# Nanobody substitutions against the molybdopterin synthase sulfur carrier subunit

The nanobody covers a largely nonpolar patch of beta sheet on the molybdopterin synthase sulfur carrier subunit, together with neighbouring loops, the edge of a charged helix and the C-terminal tail. All structures and changes in binding described here are predictions, not measurements.

Target sequence: MDVLYFAWVRERVGRPKDKLETDAETVRDLVNELREKEERYAAAFADLDALRVAVDQELTDFDAPLKNAREVAFFPPMTGG

Starting nanobody: AVQLQASGGGFVQPGGSLRLSCAASGFTDSIVYEGWFRQAPGKEREFVSAIPRDDGRAYYADSVKGRFTISRDNSKNTVYLQMNSLRAEDTATYYCAALVYDPYDPYDYNSYWGQGTQVTVSS

Predicted starting complex, target first:
């Protein structure tokens, strides 16, 4: 599974992408696993309200299942307007 | 600063198609991703689709996936939203937007919004 990071999420994580294997059942479980990799991941994922997530290129929420997912992307929301 | 000009809205029957355009100008080198949002009267603005500048992977709301296609023409600094199989519930003002980083502070991001273009799907 590919995990993609955009914008300030990428800057805090320190790389644009991870390729990993995981037993995580939901996006939230994956986030918990990523937070444990290094302290910079914990910082990037500290406030999930500041983030948006897409599974297999479809915008979703952090309770979304990862069954058969090939890709998860994390990015900041658009604000203002 | 970045300026966005949306166009291509109109009236269409259910099952019809429209193509929206969003032309970007100004300091466009710092754009991270561009996207489309829509707002129907009395509702909150909702995400429709987005496309990052660096890898070109398109992202969609569940409600439009399979019907709408976002694409980018880098030579024209223009993002398109091809809307097929339109439904009455797609009626909204469509806004394009860009997320832009500050080249002097890579943790400082701002969103820029275009003027809306109206899409009306009705019999």
């Amino acid at each position: 599974m590919d995990v993609l990071y955009f914008a300030w999420v990428r800057e805090r994580v320190g790389r644009p992408k991870d390729k990993l294997e995981t037993d995580a059942e939901t996006v939230r479980d994956l986030v918990n696993e990523l937070r444990e990799k290094e302290e910079r991941y914990a910082a990037a994922f500290a406030d999930l309200d500041a983030l948006r997530v897409a599974v297999d290129q479809e915008l979703t929420d952090f309770d979304a299942p990862l069954k058969n997912a090939r890709e998860v992307a994390f990015f900041p929301p658009m604000t203002g307007g | 600063a970045v300026q966005l000009q949306a166009s291509g809205g109109g009236f269409v029957q259910p099952g019809g198609s429209l193509r929206l355009s969003c032309a970007a100008s100004g300091f466009t080198d710092s754009i991270v991703y561009e996207g489309w949002f829509r707002q129907a009267p009395g509702k909150e603005r909702e995400f429709v689709s987005a496309i990052p500048r660096d890898d070109g992977r398109a992202y969609y709301a569940d409600s439009v996936k399979g019907r709408f296609t976002i694409s980018r023409d880098n030579s024209k600094n223009t993002v398109y939203l091809q809307m097929n199989s339109l439904r009455a519930e797609d009626t909204a003002t469509y806004y394009c937007a860009a997320l832009v980083y500050d080249p002097y502070d890579p943790y400082d991001y701002n969103s820029y919004w275009g003027q809306g273009t109206q899409v009306t799907v009705s019999s």

Residues are numbered sequentially along each chain, not by an antibody scheme, and belong to the binder unless marked as the target's. At the start, CDR2 lies over target Phe6, Ala54 and Ala73, while CDR3 reaches target Ala7, Trp8 and Glu11. Tyr33, Phe37, Ala97, Leu99, Ser111 and Trp113 surround target Met78 in the tail. Each mutant is built on the running best, initially this design, and compared with it.

## 1. Positions 57 and 109

Tyrosine in place of Arg57, with methionine in place of Tyr109, is predicted to weaken binding greatly. In the running best, Arg57 forms a salt bridge with target Glu71, and Tyr109 rests against target Ala7 and Trp8. The mutant cannot be placed reliably on the target, and either the lost charge or the lost ring could be responsible.

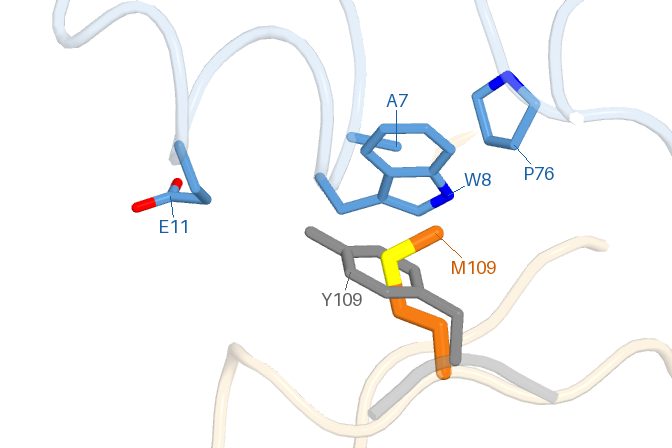
Methionine (orange) in place of Tyr109 (gray), overlaid on the earlier pose, with target Ala7, Trp8, Glu11 and Pro76 in blue. These views use one predicted model apiece and draw its polar contacts as dashes; the text counts only contacts that most of the models share.

## 2. Position 52

With phenylalanine in place of Pro52, the modelled interaction gets much stronger. Proline at this CDR2 position touches only target Phe6, whereas phenylalanine reaches target Phe75 as well, probably burying more of this aromatic patch. Elsewhere, Tyr59 gains contact with target Phe75 and Tyr33 gains a hydrogen bond to the backbone of target Met78, while Lys65 loses its salt bridge with target Glu58. This mutant becomes the running best.

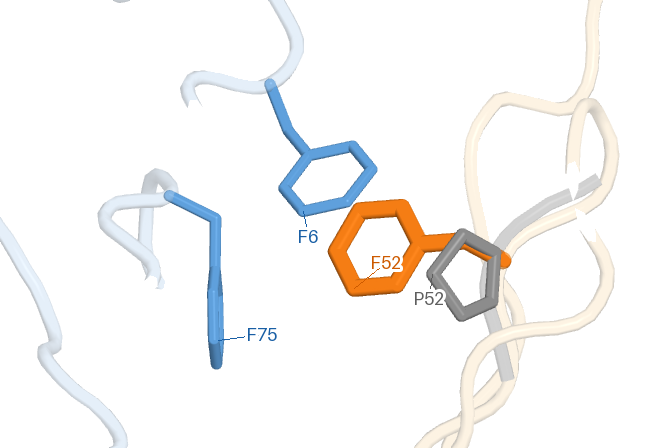
Phenylalanine in place of Pro52, beside target Phe6 and Phe75.

## 3. Positions 33 and 59

The mutant with tryptophan in place of Tyr33 and alanine in place of Tyr59 underperforms in silico by a wide margin. Trp33 still meets target Phe75 and Met78 but lacks tyrosine's hydrogen bonds to the target backbone. Tyr59 spans the sheet and hydrogen-bonds to target Glu71, whereas alanine only grazes target Ala54 and Gln57. Both losses plausibly contribute.

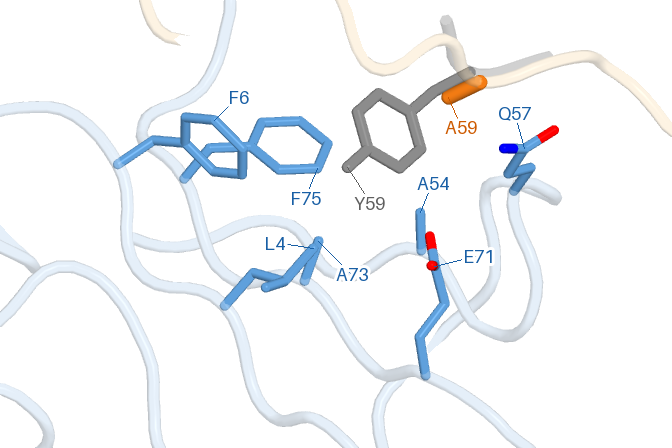
Alanine in place of Tyr59, with target residues including Ala54, Gln57, Glu71 and Phe75.

## 4. Positions 57 and 111

Leucine in place of Arg57 and isoleucine in place of Ser111 are predicted to diminish binding sharply. Leucine cannot keep the salt bridge to target Glu71, and isoleucine lacks the hydroxyl of Ser111, a residue that hydrogen-bonds to the backbone of target Thr79. A branched side chain might also crowd the tail, but the mutant's pose is too uncertain to tell.

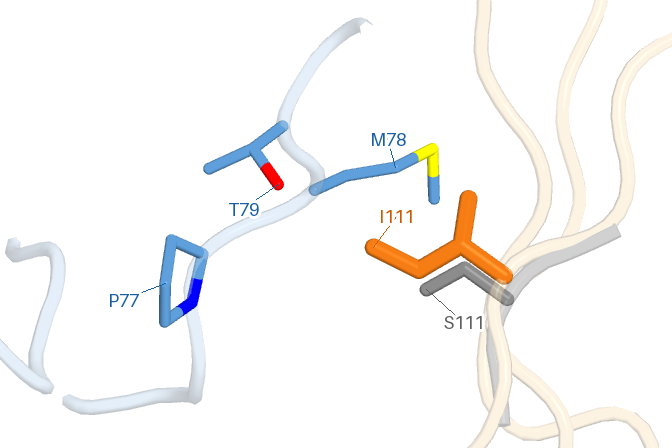
Isoleucine in place of Ser111, beside target Pro77, Met78 and Thr79.

## 5. Position 107

Phenylalanine in place of Tyr107 leaves predicted binding about the same. The CDR3 ring still lies against target Glu11 and now touches target Arg12 too, which suggests that the hydroxyl contributes little here. The running best keeps its tyrosine.

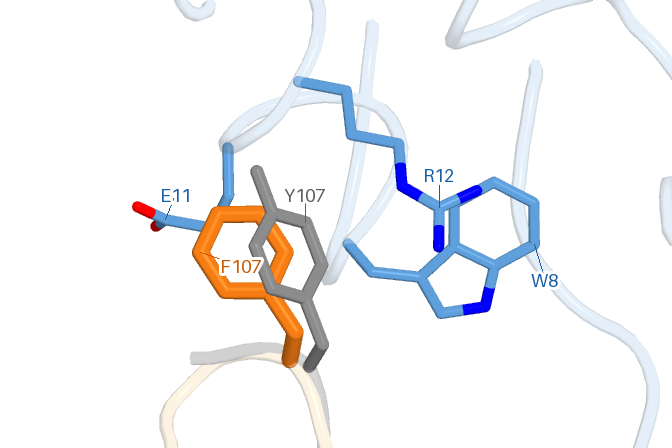
Phenylalanine in place of Tyr107, near target Trp8, Glu11 and Arg12.

## 6. Positions 52, 98 and 111

With leucine in place of Phe52, aspartate in place of Ala98 and valine in place of Ser111, the modelled interaction gets much weaker. No dependable pose emerges. The substitutions remove the ring that meets target Phe6 and Phe75, put a charge where alanine brushes target Met78, and take away the hydroxyl beside target Thr79. Their effects cannot be separated.

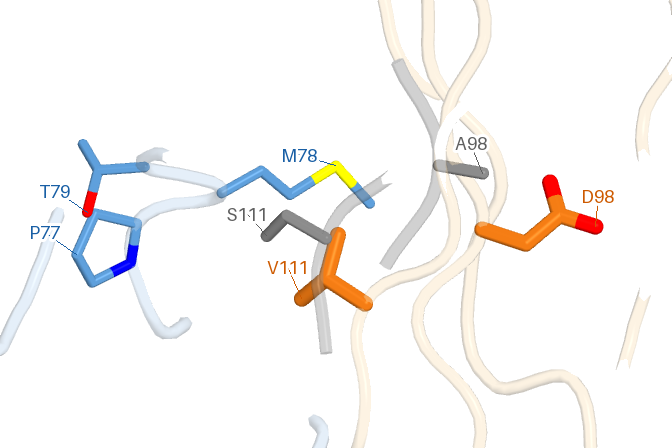
Valine in place of Ser111 and aspartate in place of Ala98, with target Pro77, Met78 and Thr79.

## 7. Positions 33 and 54

Aspartate in place of Tyr33, together with arginine in place of Asp54, is predicted to weaken binding severely. The complex is too uncertain for new contacts to be read, but chemistry suggests two problems. A carboxylate replaces the ring against nonpolar target Phe75 and Met78, and the salt-bridge partner of target Arg10 becomes a like charge.

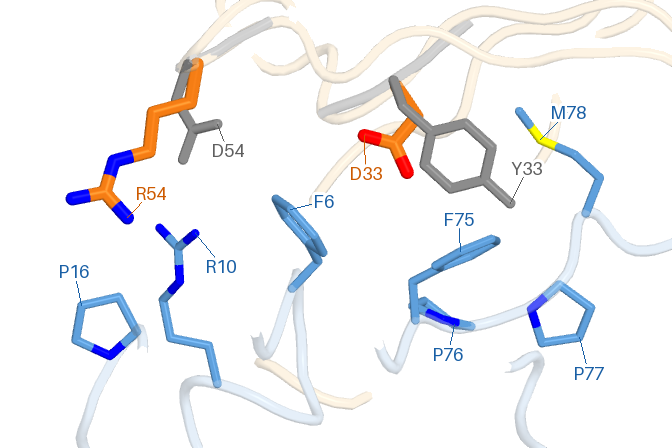
Aspartate in place of Tyr33 and arginine in place of Asp54, overlaid on the earlier pose near target Arg10, Phe75 and Met78.

## 8. Positions 58, 107 and 109

A mutant carrying serine in place of Ala58, tryptophan in place of Tyr107 and lysine in place of Tyr109 underperforms in silico. Position 58 loses its backbone hydrogen bond to target Gln57. Neither Trp107 nor Lys109 settles against the target, where the tyrosines cover target Glu11, Ala7 and Trp8. Tyr101 takes over contact with the latter two, apparently without making up the difference.

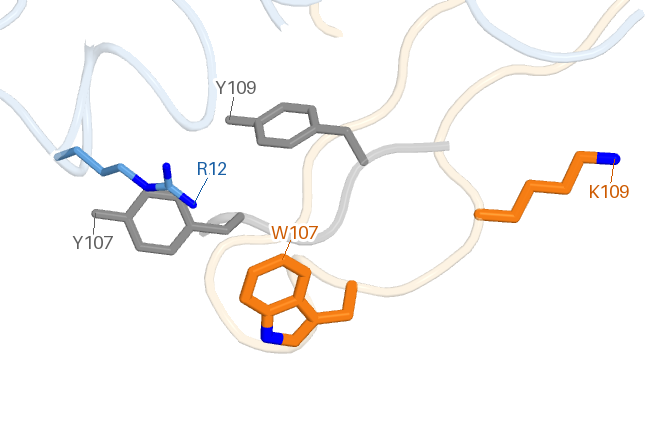
Lysine in place of Tyr109 and tryptophan in place of Tyr107, with the old binder overlaid on the new pose and target Arg12 drawn.

## 9. Positions 33 and 57

Asparagine in place of Tyr33 and leucine in place of Arg57 are predicted to diminish binding. Asn33 keeps contact with target Met78 but loses target Phe75 and the backbone hydrogen bonds. Leu57 trades the salt bridge for contact with target Phe6 and Gln57. Asp55 also replaces Asp54 as the partner of target Arg10, and Arg45 releases target Gly80, suggesting a wider shift in the interface.

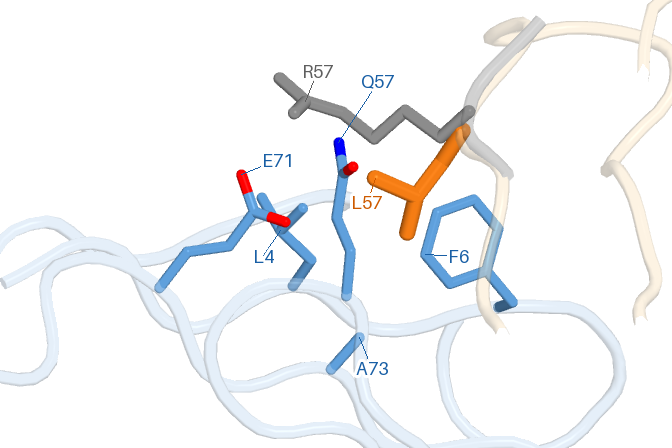
Leucine in place of Arg57, among target Leu4, Phe6, Gln57, Glu71 and Ala73.

## 10. Positions 99 and 109

With isoleucine in place of Leu99 and aspartate in place of Tyr109, the modelled interaction gets far weaker. Leu99 fits against target Pro76 and Met78, where different branching may fit less well. Aspartate is also an unlikely stand-in for a ring against target Ala7 and Trp8. Without a trustworthy pose, both explanations remain tentative.

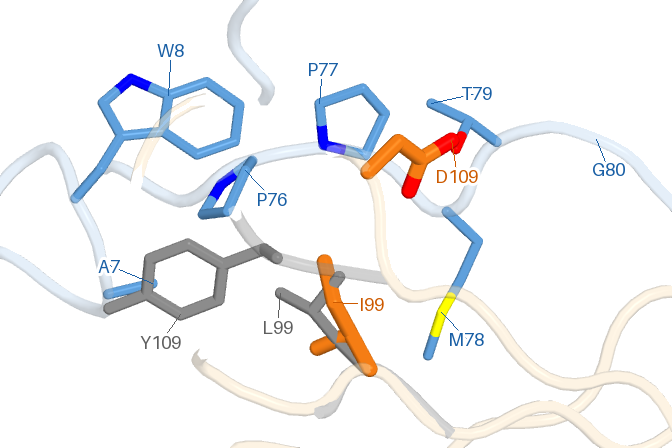
Aspartate in place of Tyr109 and isoleucine in place of Leu99, overlaid on the earlier pose near target Ala7, Trp8, Pro76 and Met78.

## 11. Positions 33 and 106

Phenylalanine in place of Tyr33, paired with alanine in place of Pro106, underperforms heavily in silico. Lacking the hydroxyl, Phe33 makes no hydrogen bonds to the backbone of target Pro76 and Met78, and it also loses target Phe75. Ala106 makes fuller contact with target Glu11 than proline does. The hydroxyl may hold the Tyr33 ring in position, although removing proline could also loosen CDR3.

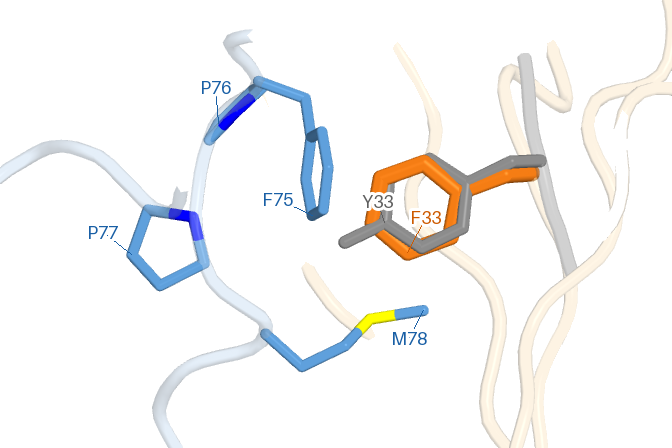
Phenylalanine in place of Tyr33, beside target Phe75, Pro76, Pro77 and Met78.

## 12. Positions 52, 59 and 107

Alanine in place of Phe52, tryptophan in place of Tyr59 and isoleucine in place of Tyr107 are predicted to weaken binding greatly. Ala52 no longer reaches target Phe75, consistent with the value of a ring in mutant 2. Trp59 covers the same residues as tyrosine but drops the hydrogen bond to target Glu71, and Ile107 has no lasting contact with the helix. Each loss may play a part.

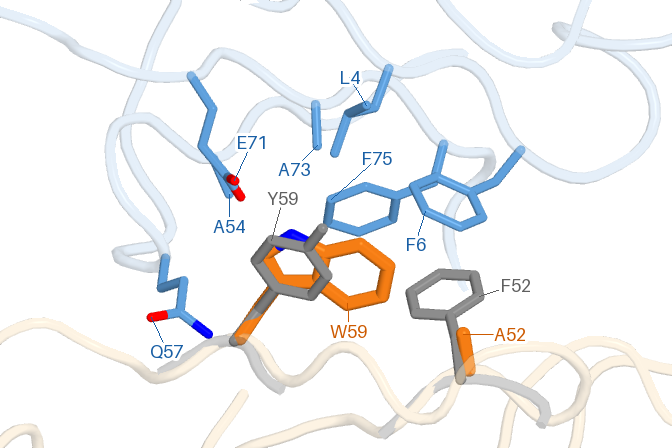
Tryptophan in place of Tyr59 and alanine in place of Phe52, with target residues including Phe6, Glu71 and Phe75.

## 13. Positions 32 and 57

Alanine in place of Val32 and serine in place of Arg57 are predicted to boost binding. Ala32 only skims target Ala7, and Ser57 gives up the salt bridge to target Glu71. Asp54 gains contact with target Phe6 and Lys65 with target Gln57, but hydrogen bonds from Tyr33 to target Met78 and from Ala58 to target Gln57 disappear. These contacts do not readily explain the gain. Both substitutions enter the running best.

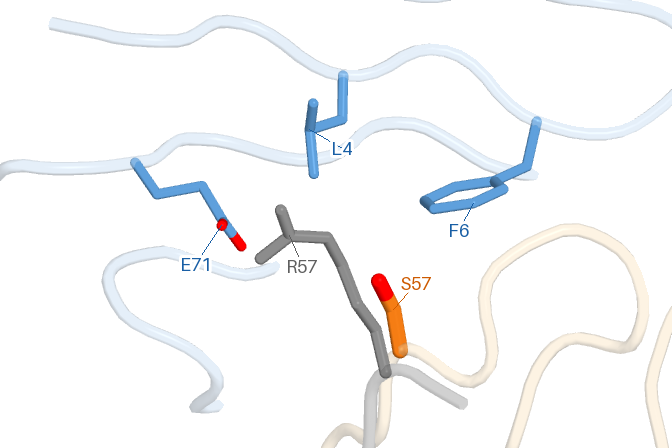
Serine in place of Arg57, near target Leu4, Phe6 and Glu71.

## 14. Positions 59, 101 and 107

The mutant with isoleucine in place of Tyr59, glutamine in place of Tyr101 and phenylalanine in place of Tyr107 outperforms the running best in silico. Ile59 keeps target Ala54, Gln57 and Phe75 and adds target Leu59, while losing target Phe6, Glu71 and Ala73. Gln101 lightly touches target Glu11 where tyrosine has no regular partner, and position 107 retains its contacts. A compact hydrophobic side chain may suit position 59, though its effect is not isolated. All three substitutions are carried forward.

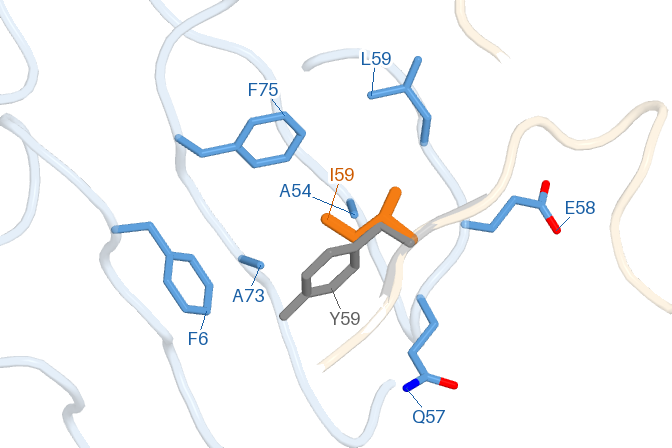
Isoleucine in place of Tyr59, with target residues including Ala54, Gln57, Leu59 and Phe75.

## 15. Positions 54, 107 and 111

With methionine in place of Asp54, lysine in place of Phe107 and tyrosine in place of Ser111, the modelled interaction gets weaker. Met54 touches target Phe6, Arg10 and Pro16 but cannot form aspartate's salt bridge. Lys107 leaves target Glu11 and Arg12, and Tyr111 stays against the tail without the hydrogen bond to target Thr79. New hydrogen bonds from Gln101 and Tyr109 to target Glu11 seem insufficient to compensate.

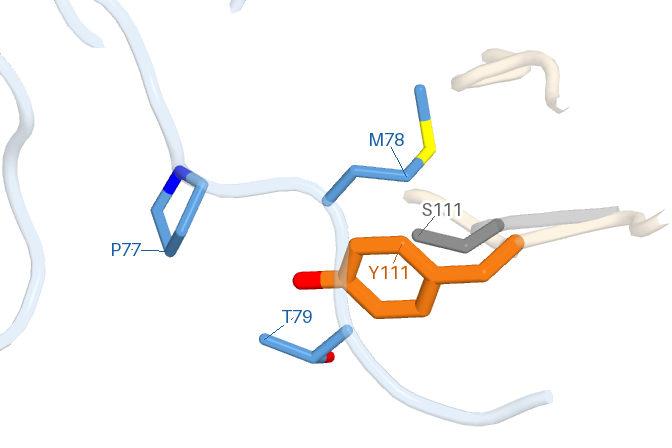
Tyrosine in place of Ser111, beside target Pro77, Met78 and Thr79.

## 16. Position 32

Serine in place of Ala32 makes no appreciable difference in silico. Contact with target Ala7 becomes marginal, suggesting that this small CDR1 contact carries little weight. Alanine stays in the running best.

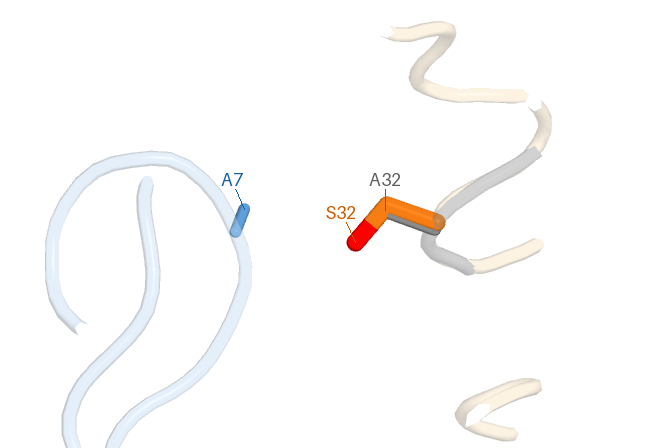
Serine in place of Ala32, next to target Ala7.

## 17. Positions 59, 97 and 107

Asparagine in place of Ile59, tryptophan in place of Ala97 and tyrosine in place of Phe107 are predicted to diminish binding steeply. The mutant has no well-defined placement. Asparagine brings a polar amide to a mostly nonpolar patch, and tryptophan may fill space needed by target Met78. These are likelier causes than Tyr107, given the neutral exchange in mutant 5.

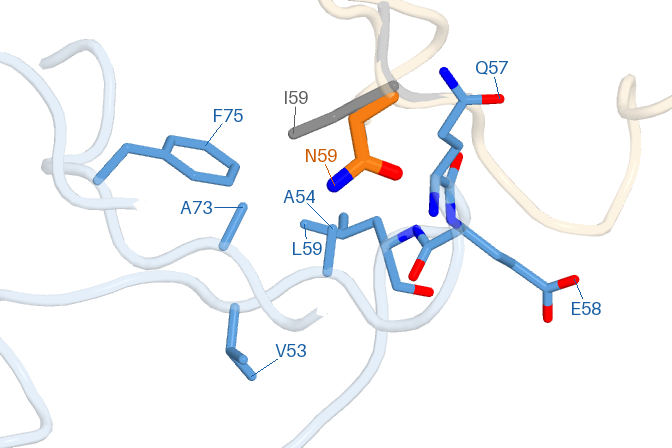
Asparagine in place of Ile59, overlaid on the earlier pose near target Ala54, Gln57, Leu59 and Phe75.

## 18. Positions 52 and 59

Proline in place of Phe52, combined with tyrosine in place of Ile59, underperforms greatly in silico. Both outgoing side chains touch target Phe75, and mutant 2 points to the loss of Phe52 as a probable cause. No reliable pose is found even though the starting design has both incoming residues, so their effect may depend on the substitutions made since.

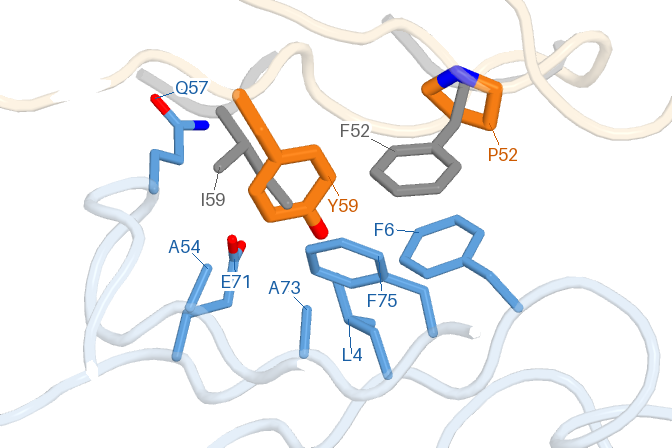
Tyrosine in place of Ile59 and proline in place of Phe52, with target residues including Phe6, Ala54, Gln57 and Phe75.

## The overall best design

Mutant 14 is the overall best and is predicted to bind much more strongly than the starting nanobody. It differs from the start by Ala32, Phe52, Ser57, Ile59, Gln101 and Phe107.

Final sequence: AVQLQASGGGFVQPGGSLRLSCAASGFTDSIAYEGWFRQAPGKEREFVSAIFRDDGSAIYADSVKGRFTISRDNSKNTVYLQMNSLRAEDTATYYCAALVQDPYDPFDYNSYWGQGTQVTVSS

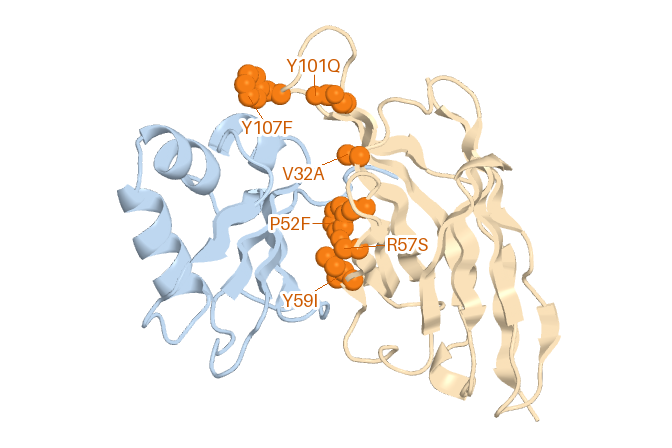
The final complex, with the target in pale blue, the binder in pale orange and side chains that differ from the start as orange spheres.

## What the target wants from a binder

The predictions favor hydrophobic cover over the sheet. The clearest preference is for phenylalanine at 52, against target Phe6 and Phe75, the only gain traced to a single substitution. Isoleucine at 59 and serine at 57 are favored as parts of combinations, and bonds to target Glu71 appear dispensable.

Along the tail, the favored designs enclose target Met78 with Tyr33, Phe37, a small Ala97, Leu99 and Trp113, while Tyr33, Arg45, Ser111 and Trp113 hydrogen-bond to the target backbone. By the helix, they keep an acidic residue at 54 for target Arg10, phenylalanine or tyrosine at 107, and tyrosine at 109. Position 32 accepts alanine or serine.

The predictions disfavor mutants that shrink Phe52, replace Tyr33 or Asp54, put a tiny or small polar side chain at 59, add bulk at 97 or 111, or exchange the rings at 107 and 109 for charged or aliphatic side chains. Most of these warnings come from combined substitutions, so they are less certain for any one position.